Biochemist: Which surface of the target does the binder cover? We have a DUF4087 domain-containing protein from Nioella and an 81-residue minibinder.

Target sequence: MTRIMLIALVAALPGAAMAETRCGWFTNPTPANVFLDDADGGWTLSAQGRGGVPGFDDAWASEGSPQEWVMMSPAGYGYGCACVEGDFDPVGSQEVREVRRYWHRPLAACAEDPALEERDLVPMWEGE

Starting binder: GHNMEEVYEELREIIEKIEVPQAKMRLIQFLYNLENKYADLPDEIKVAFVIPLLEDYLEHYQDDSEEARELAKELLEKLKQ

Co-folded model of the target and the binder:
């Protein structure tokens, strides 16, 4: 009599991480490169050649409301203020595994936050 | 000069046809800021910003909707005349 031993392989899924919310400068300095620059540094939301991290494009498009923006070039690259809810890698890697929600904030929310990098709210042509 | 209301309407038509989400959101954001935050800029300055916006879109989103790209080329040619 052949004994069939059933070995149940339980795929260890990463436990559902509690959604983390980070807020800071939402920075689009060059084509397809988008970052959230918060108190811990720059978190990559999109990179040229790679595209947006999972969920980012849909979350950004779903916000739908107009965003206050500082243009740092004639082509419209620059920064705004936003919050992102998602799955952030540990500080140091500055990678984001998934974006669940995105919403923008008034520029003042970032400009008045002492934990954030100070940034010019004057467009490049007015600073010249 | 250019009729800025017509330029804005043509930009909205382009945006409607864009399929790449990041390109669409970037142009939506740009148009909103031209119409609101930068409304007081002279029209010739606004046109000088729309031109590099469209050039950048066409350069970096060559795989986007053919219709959006053709509309962008058409507006760009008009603005450079």
């Amino acid at each position: 009599m052949t004994r069939i031993m059933l070995i149940a392989l339980v795929a260890a899924l990463p436990g559902a991480a509690m959604a983390e919310t980070r807020c800071g400068w939402f920075t689009n300095p060059t084509p397809a490169n988008v970052f959230l620059d918060d108190a811990d540094g720059g978190w990559t939301l999109s990179a040229q050649g790679r595209g947006g991290v999972p969920g980012f494009d849909d979350a950004w498009a779903s916000e739908g409301s107009p965003q206050e923006w500082v243009m740092m070039s004639p082509a419209g690259y620059g920064y705004g203020c936003a919050c992102v809810e998602g799955d952030f890698d540990p500080v140091g890697s500055q990678e984001v595994r998934e974006v669940r929600r995105y919403w923008h904030r008034p520029l003042a929310a970032c400009a008045e936050d002492p934990a954030l990098e100070e940034r010019d709210l004057v467009p490049m042509w007015e600073g010249e | 000069g250019h009729n800025m209301e017509e330029v804005y309407e043509e930009l909205r038509e382009i945006i409607e046809k864009i399929e790449v989400p990041q390109a669409k959101m970037r142009l939506i954001q740009f148009l909103y800021n031209l119409e609101n935050k930068y409304a007081d800029l002279p029209d010739e300055i606004k046109v000088a910003f729309v031109i590099p916006l469209l050039e950048d879109y066409l350069e970096h989103y060559q795989d986007d909707s053919e219709e959006a790209r053709e509309l962008a080329k058409e507006l760009l040619e008009k603005l450079k005349q």

Structural biologist: Mostly loops, including the target's stretch from P66 to Y77 and a patch around P123 and W125, along with the helical residues D57, W60 and A61. The binder meets them mainly with its second and third helices. Every structure and effect we discuss is computed by structure prediction, with no binding measurements behind it.

Biochemist: What does D56E do in the first round?

Structural biologist: It is predicted to weaken binding sharply. D56, on the binder's third helix, rests against the target's Y77 and hydrogen-bonds to it. With glutamate, the binder cannot be placed reliably. The charge is unchanged, so the extra length is the likely problem. The starting design remains the current lead.

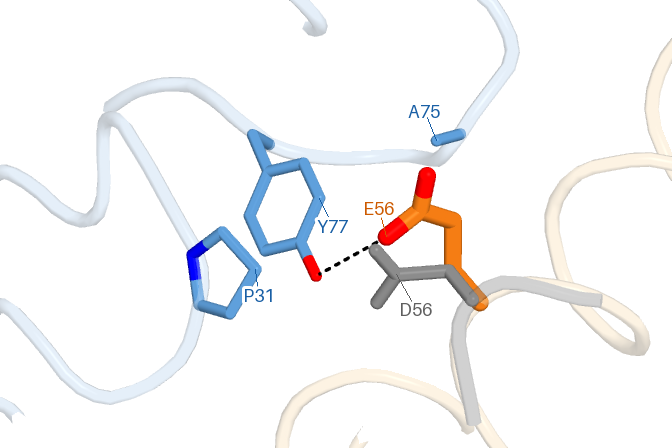
D56E beside target P31, A75 and Y77, with the old side chain gray, the new one orange and target residues blue. Dashes in these pictures mark polar contacts in a single prediction; some don't hold up in repeat predictions, and the text doesn't count them.

Biochemist: And F49Y, on the same helix?

Structural biologist: The modelled interaction gets stronger, and this becomes the current lead. Phenylalanine lies against the target's M71, P74 and W125, while tyrosine keeps P74 and W125. Its hydroxyl adds a polar tip to the ring, but no new contact appears here to explain the gain.

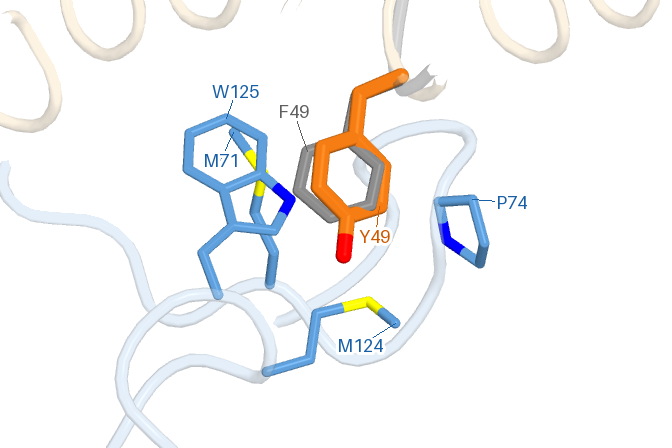
F49Y with target M71, P74, M124 and W125.

Biochemist: How does Y38K fare?

Structural biologist: It is expected to hurt badly, so tyrosine stays. Y38, on the binder's second helix, touches the target's P123 and W125. Lysine reaches M71 and W125 and forms a salt bridge with the target's E126, but loses P123. A charge pair apparently cannot replace a broad ring on this nonpolar patch.

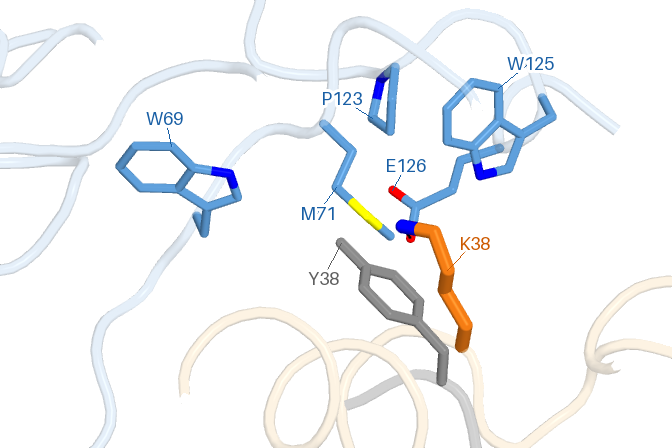
Y38K among target W69, M71, P123, W125 and E126.

Biochemist: What about M25L?

Structural biologist: Predicted binding is much weaker, and the substitution is dropped. From the second helix, methionine leans on the target's W60 and A61, whereas the leucine variant has no dependable placement. Both are hydrophobic, so I suspect shape: branched leucine may fit poorly where a slender, flexible chain can lie.

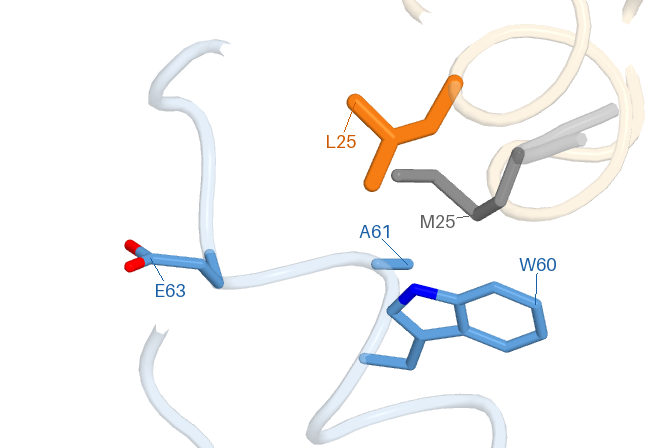
M25L near target W60, A61 and E63.

Biochemist: What happens with F30S?

Structural biologist: The modelled interaction gets weaker, so we keep phenylalanine. Its ring extends from the second helix over the target's M71 and G76, while serine makes no consistent contact. The binder also shifts, and its M25 loses the target's A61, suggesting that the ring helps seat the whole helix.

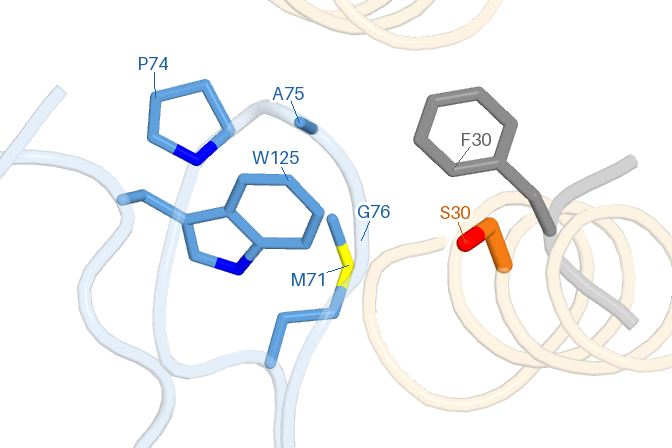
F30S with target M71, P74, A75, G76 and W125.

Biochemist: Back at binder position 49, what does Y49A do?

Structural biologist: It is predicted to weaken binding greatly. Tyrosine contacts the target's P74 and W125, and cutting it back to a methyl group leaves the binding arrangement uncertain. Since phenylalanine also supports a defined complex, the ring itself probably matters. The current lead keeps Y49.

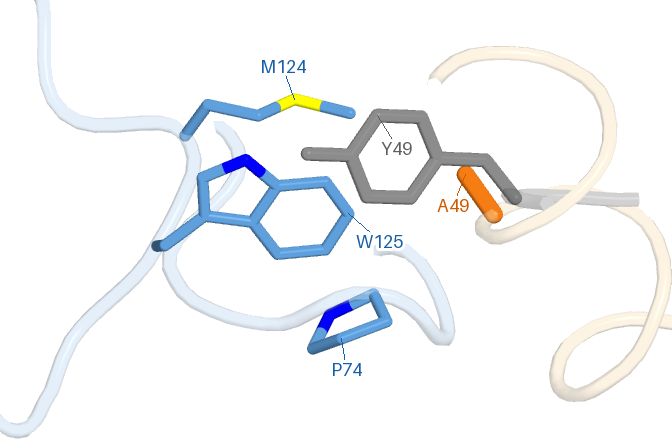
Y49A beside target P74, M124 and W125.

Biochemist: And H60V?

Structural biologist: The modelled interaction is essentially unchanged. Histidine and valine both touch the target's P31 from the third helix, so this contact seems not to need histidine's ring or polarity. H60 stays in the binder.

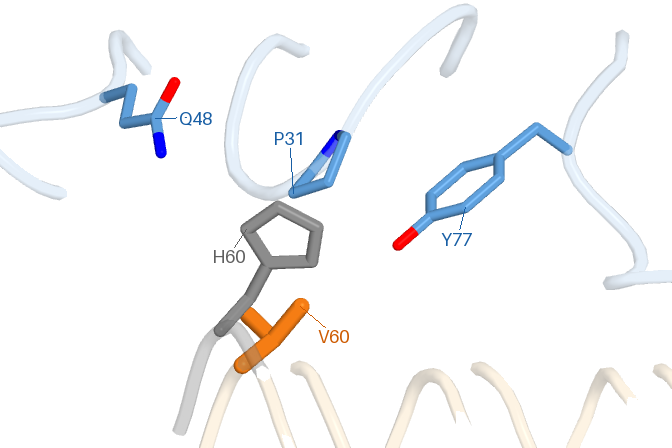
H60V near target P31, Q48 and Y77.

Biochemist: What comes of P52Y?

Structural biologist: It is expected to hurt and is not carried forward. This third-helix proline sits against the target's P74 and A75. Tyrosine retains only P74, and the binder's Y38 loses the target's P123. A large ring may be too bulky this close to the loop.

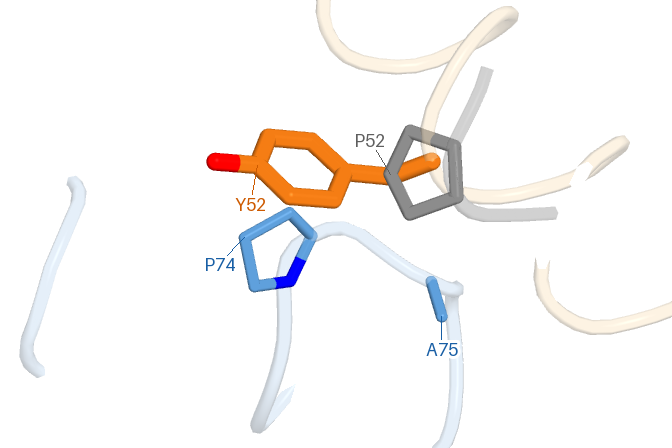
P52Y against target P74 and A75.

Biochemist: What about L41S and D56L together?

Structural biologist: The modelled interaction gets much weaker, and neither is kept. In the current lead, loop residue L41 touches the target's W125, while D56 contacts the target's A75 and hydrogen-bonds to its Y77. The variant has no trustworthy bound structure. Serine offers less nonpolar surface and leucine's side chain cannot hydrogen-bond, but this round cannot separate their effects.

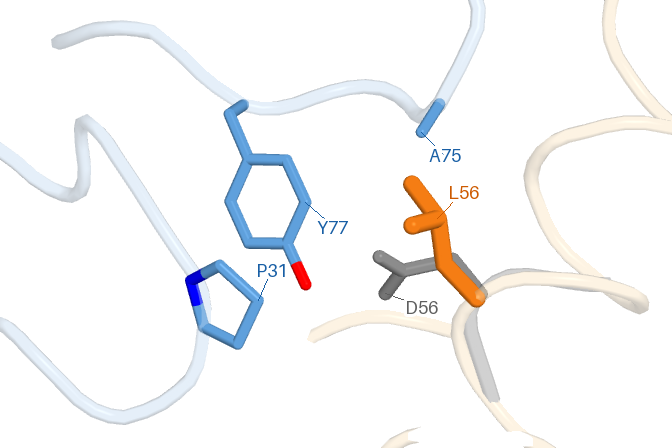
D56L, with the variant laid onto the earlier design's pose, near target P31, A75 and Y77.

Biochemist: How does K37R compare?

Structural biologist: It is predicted to strengthen binding and joins Y49 in the current lead. Lysine, on the second helix, only grazes the target's W69 and L107. Arginine lies along the target's E68 and hydrogen-bonds to the backbone of W69 and L121, so its broad guanidinium group plausibly bridges those loops. The binder's Y32 also gains contact with target Q67, and its Y38 bonds to the backbone of target M71.

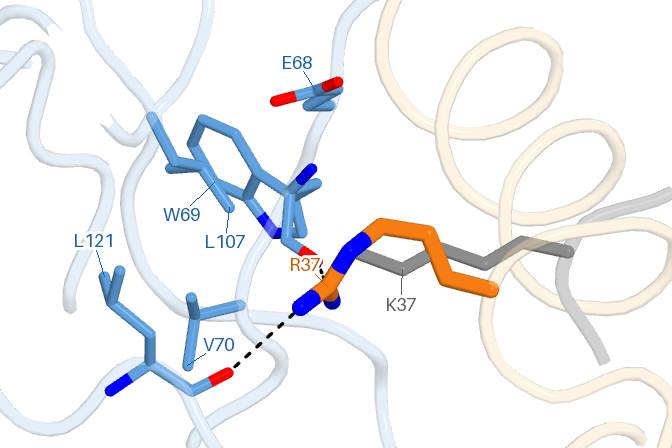
K37R among target E68, W69, V70, L107 and L121.

Biochemist: What does R26H do?

Structural biologist: Predicted binding falls steeply, so arginine stays. R26, on the binder's second helix, hydrogen-bonds to the target's A75 backbone and rests on Y77. Histidine preserves both and adds target G76, so the contacts don't explain the loss. Arginine's charge or reach may matter.

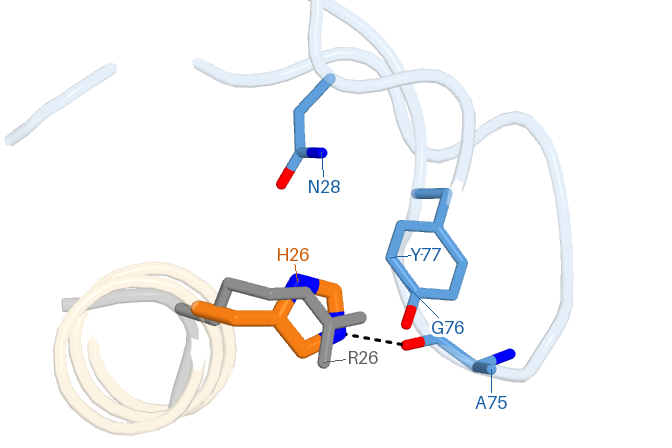
R26H with target N28, A75, G76 and Y77.

Biochemist: And R37L?

Structural biologist: The modelled interaction gets weaker, and the binder keeps R37. Leucine still touches the target's E68 but cannot bond to the backbone of W69 or L121. The bond from binder Y38 to target M71 also disappears. That supports the idea that arginine contributes through its polar tip.

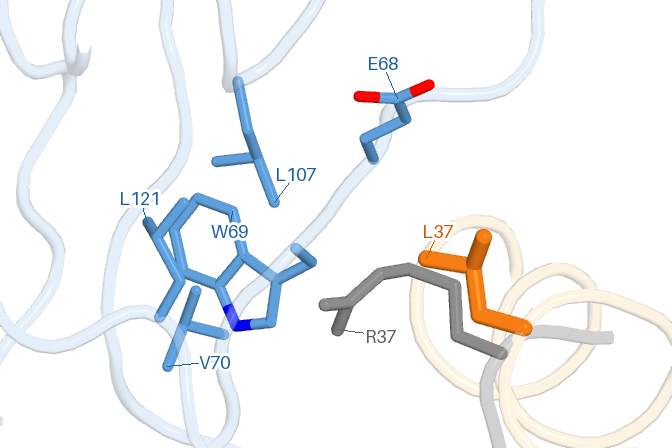
R37L among target E68, W69, V70, L107 and L121.

Biochemist: What is the effect of Q22I?

Structural biologist: It is expected to hurt a great deal and is set aside. Early in the second helix, glutamine hydrogen-bonds to the target's S46 and D57 while touching W60. Isoleucine contacts D57 and W60 without those bonds, probably covering polar groups while offering them no partner.

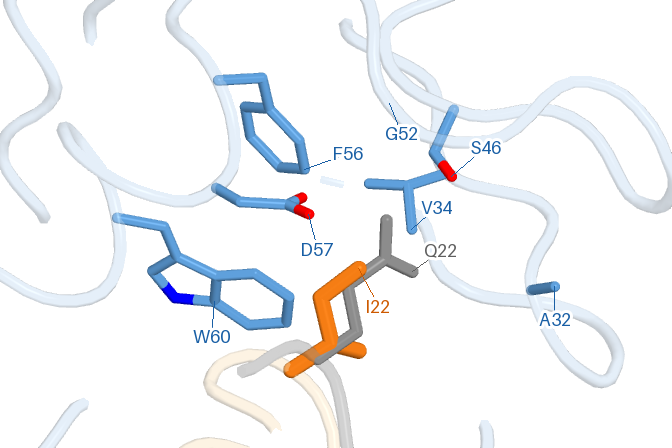
Q22I surrounded by target residues including S46, D57 and W60.

Biochemist: How about N33L?

Structural biologist: The modelled interaction gets far weaker, so asparagine remains. From the second helix, its amide hydrogen-bonds to the target's backbone at Q67 and W69. With leucine, no convincing complex emerges. The side chains are similar in size, which points to the lost hydrogen bonding as the cause.

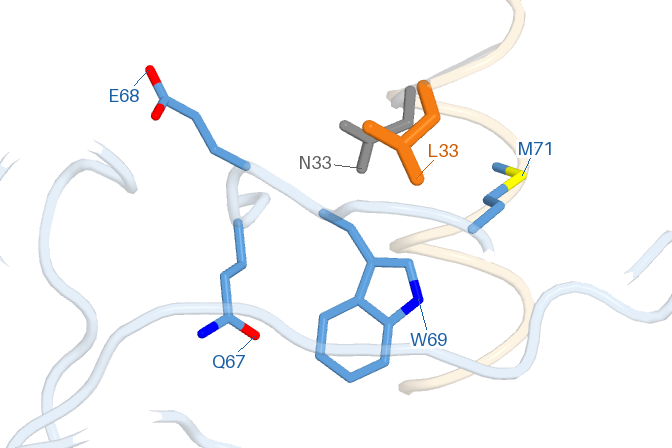
N33L, overlaid on the earlier design's pose, with target Q67, E68, W69 and M71.

Biochemist: Returning to binder position 26, what does R26P do?

Structural biologist: It is predicted to weaken binding severely and is discarded. Proline touches the target's W60 instead of A75 and Y77. The binder's Q22 also loses target S46 and W60, and its Y38 loses the bond to target M71. Proline lacks a backbone amide hydrogen and may distort the helix here, spreading the damage.

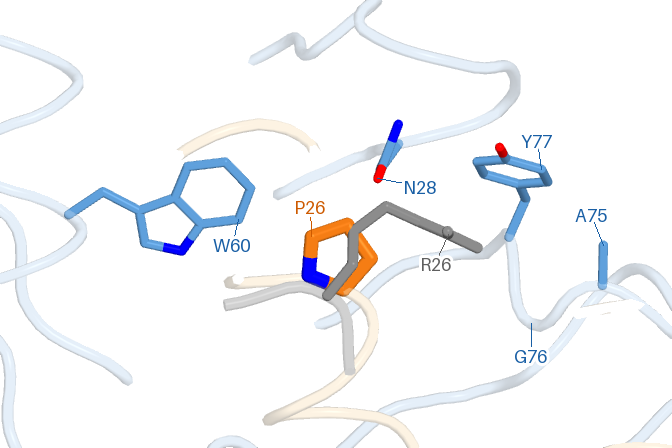
R26P near target N28, W60, A75, G76 and Y77.

Biochemist: And F30D combined with Y38K?

Structural biologist: Expected binding is much weaker, leaving the current lead unchanged. Binder F30 covers the target's M71 and G76, while binder Y38 contacts M71 and P123 and bonds to the target's backbone at W69 and M71. With both rings replaced by charges, the binder's position is unresolved. Each site suffers when changed alone in earlier rounds, so both substitutions may contribute.

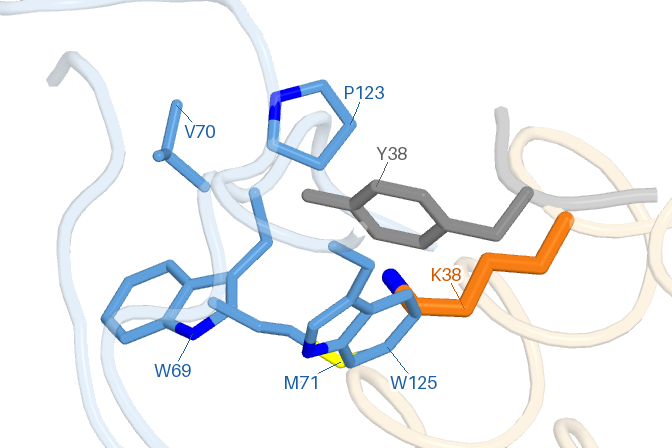
Y38K, with the variant superposed on the earlier design's pose, beside target W69, V70, M71, P123 and W125.

Biochemist: What happens with L34H?

Structural biologist: The modelled interaction weakens greatly, so leucine is retained. It only brushes the target's M71 from the second helix. Histidine makes fuller contact there, but the binder's F30 loses target G76. A polar ring may disturb the neighboring nonpolar packing, though these small changes hardly explain so large a drop.

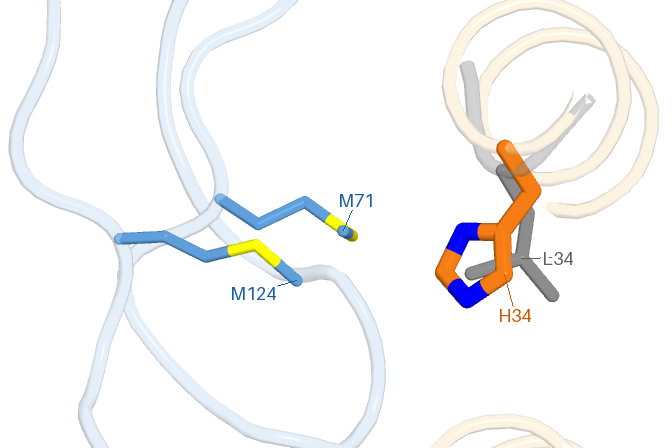
L34H beside target M71 and M124.

Biochemist: What about M25Q with P52A?

Structural biologist: Together they are predicted to strengthen binding, and both enter the current lead. Glutamine, with a flexible stem like methionine's, keeps the target's W60 and A61. Alanine touches the target's P74 and A75, where proline in the preceding lead reaches only P74. Elsewhere, binder P42 gains target W125 and binder Y49 gains target M71. The binder may sit more snugly, but neither substitution can be credited alone.

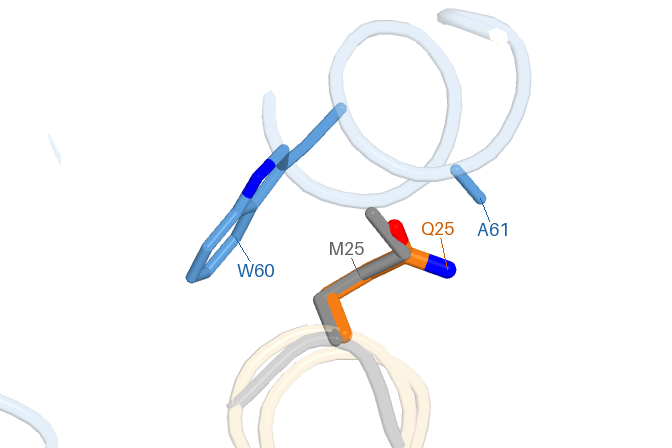
M25Q against target W60 and A61.

Biochemist: Which design is best overall?

Structural biologist: The one carrying M25Q, K37R, F49Y and P52A. Its modelled interaction is much stronger than the starting design's, and its interface is predicted with confidence.

Its sequence is: GHNMEEVYEELREIIEKIEVPQAKQRLIQFLYNLENRYADLPDEIKVAYVIALLEDYLEHYQDDSEEARELAKELLEKLKQ

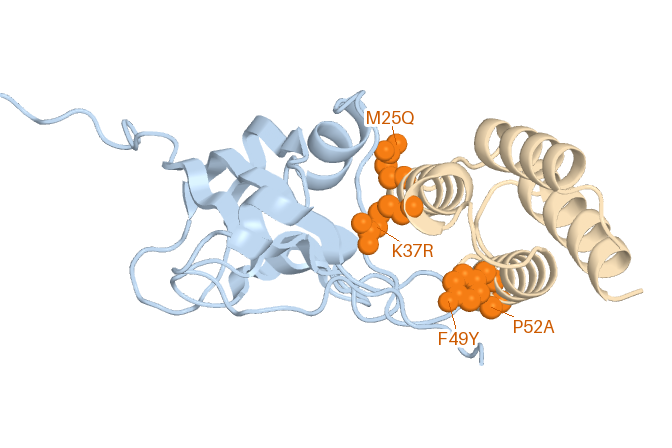
The whole final complex, with the target pale blue, the binder pale orange and side chains that differ from the start as orange spheres.

Biochemist: So what does this target want from a binder?

Structural biologist: The predictions favor hydrogen-bonding side chains along the binder's second helix. Q22 meets the target's S46 and D57, while the binder's R26, N33 and R37 engage the backbone of target loops. On the binder's third helix, the short acid D56 suits the target's Y77.

They also favor aromatic rings, the binder's F30, Y38 and Y49, over the nonpolar target surface around M71, P74 and P123. In the final model, binder Y49 additionally bonds to the target's M124 backbone, and the binder's L41 and P42 cover target W125. Binder position 25 appears to suit a slender, flexible chain and position 52 a small one, with glutamine and alanine the best pairing tried. Position 60 accepts histidine or valine.

The predictions argue against replacing those rings with small or charged residues, or swapping the hydrogen-bonding side chains for hydrophobic ones. In the binder, they also disfavor leucine at 25, histidine or proline at 26, histidine at 34, bulk at 52 and even the modest lengthening to glutamate at 56.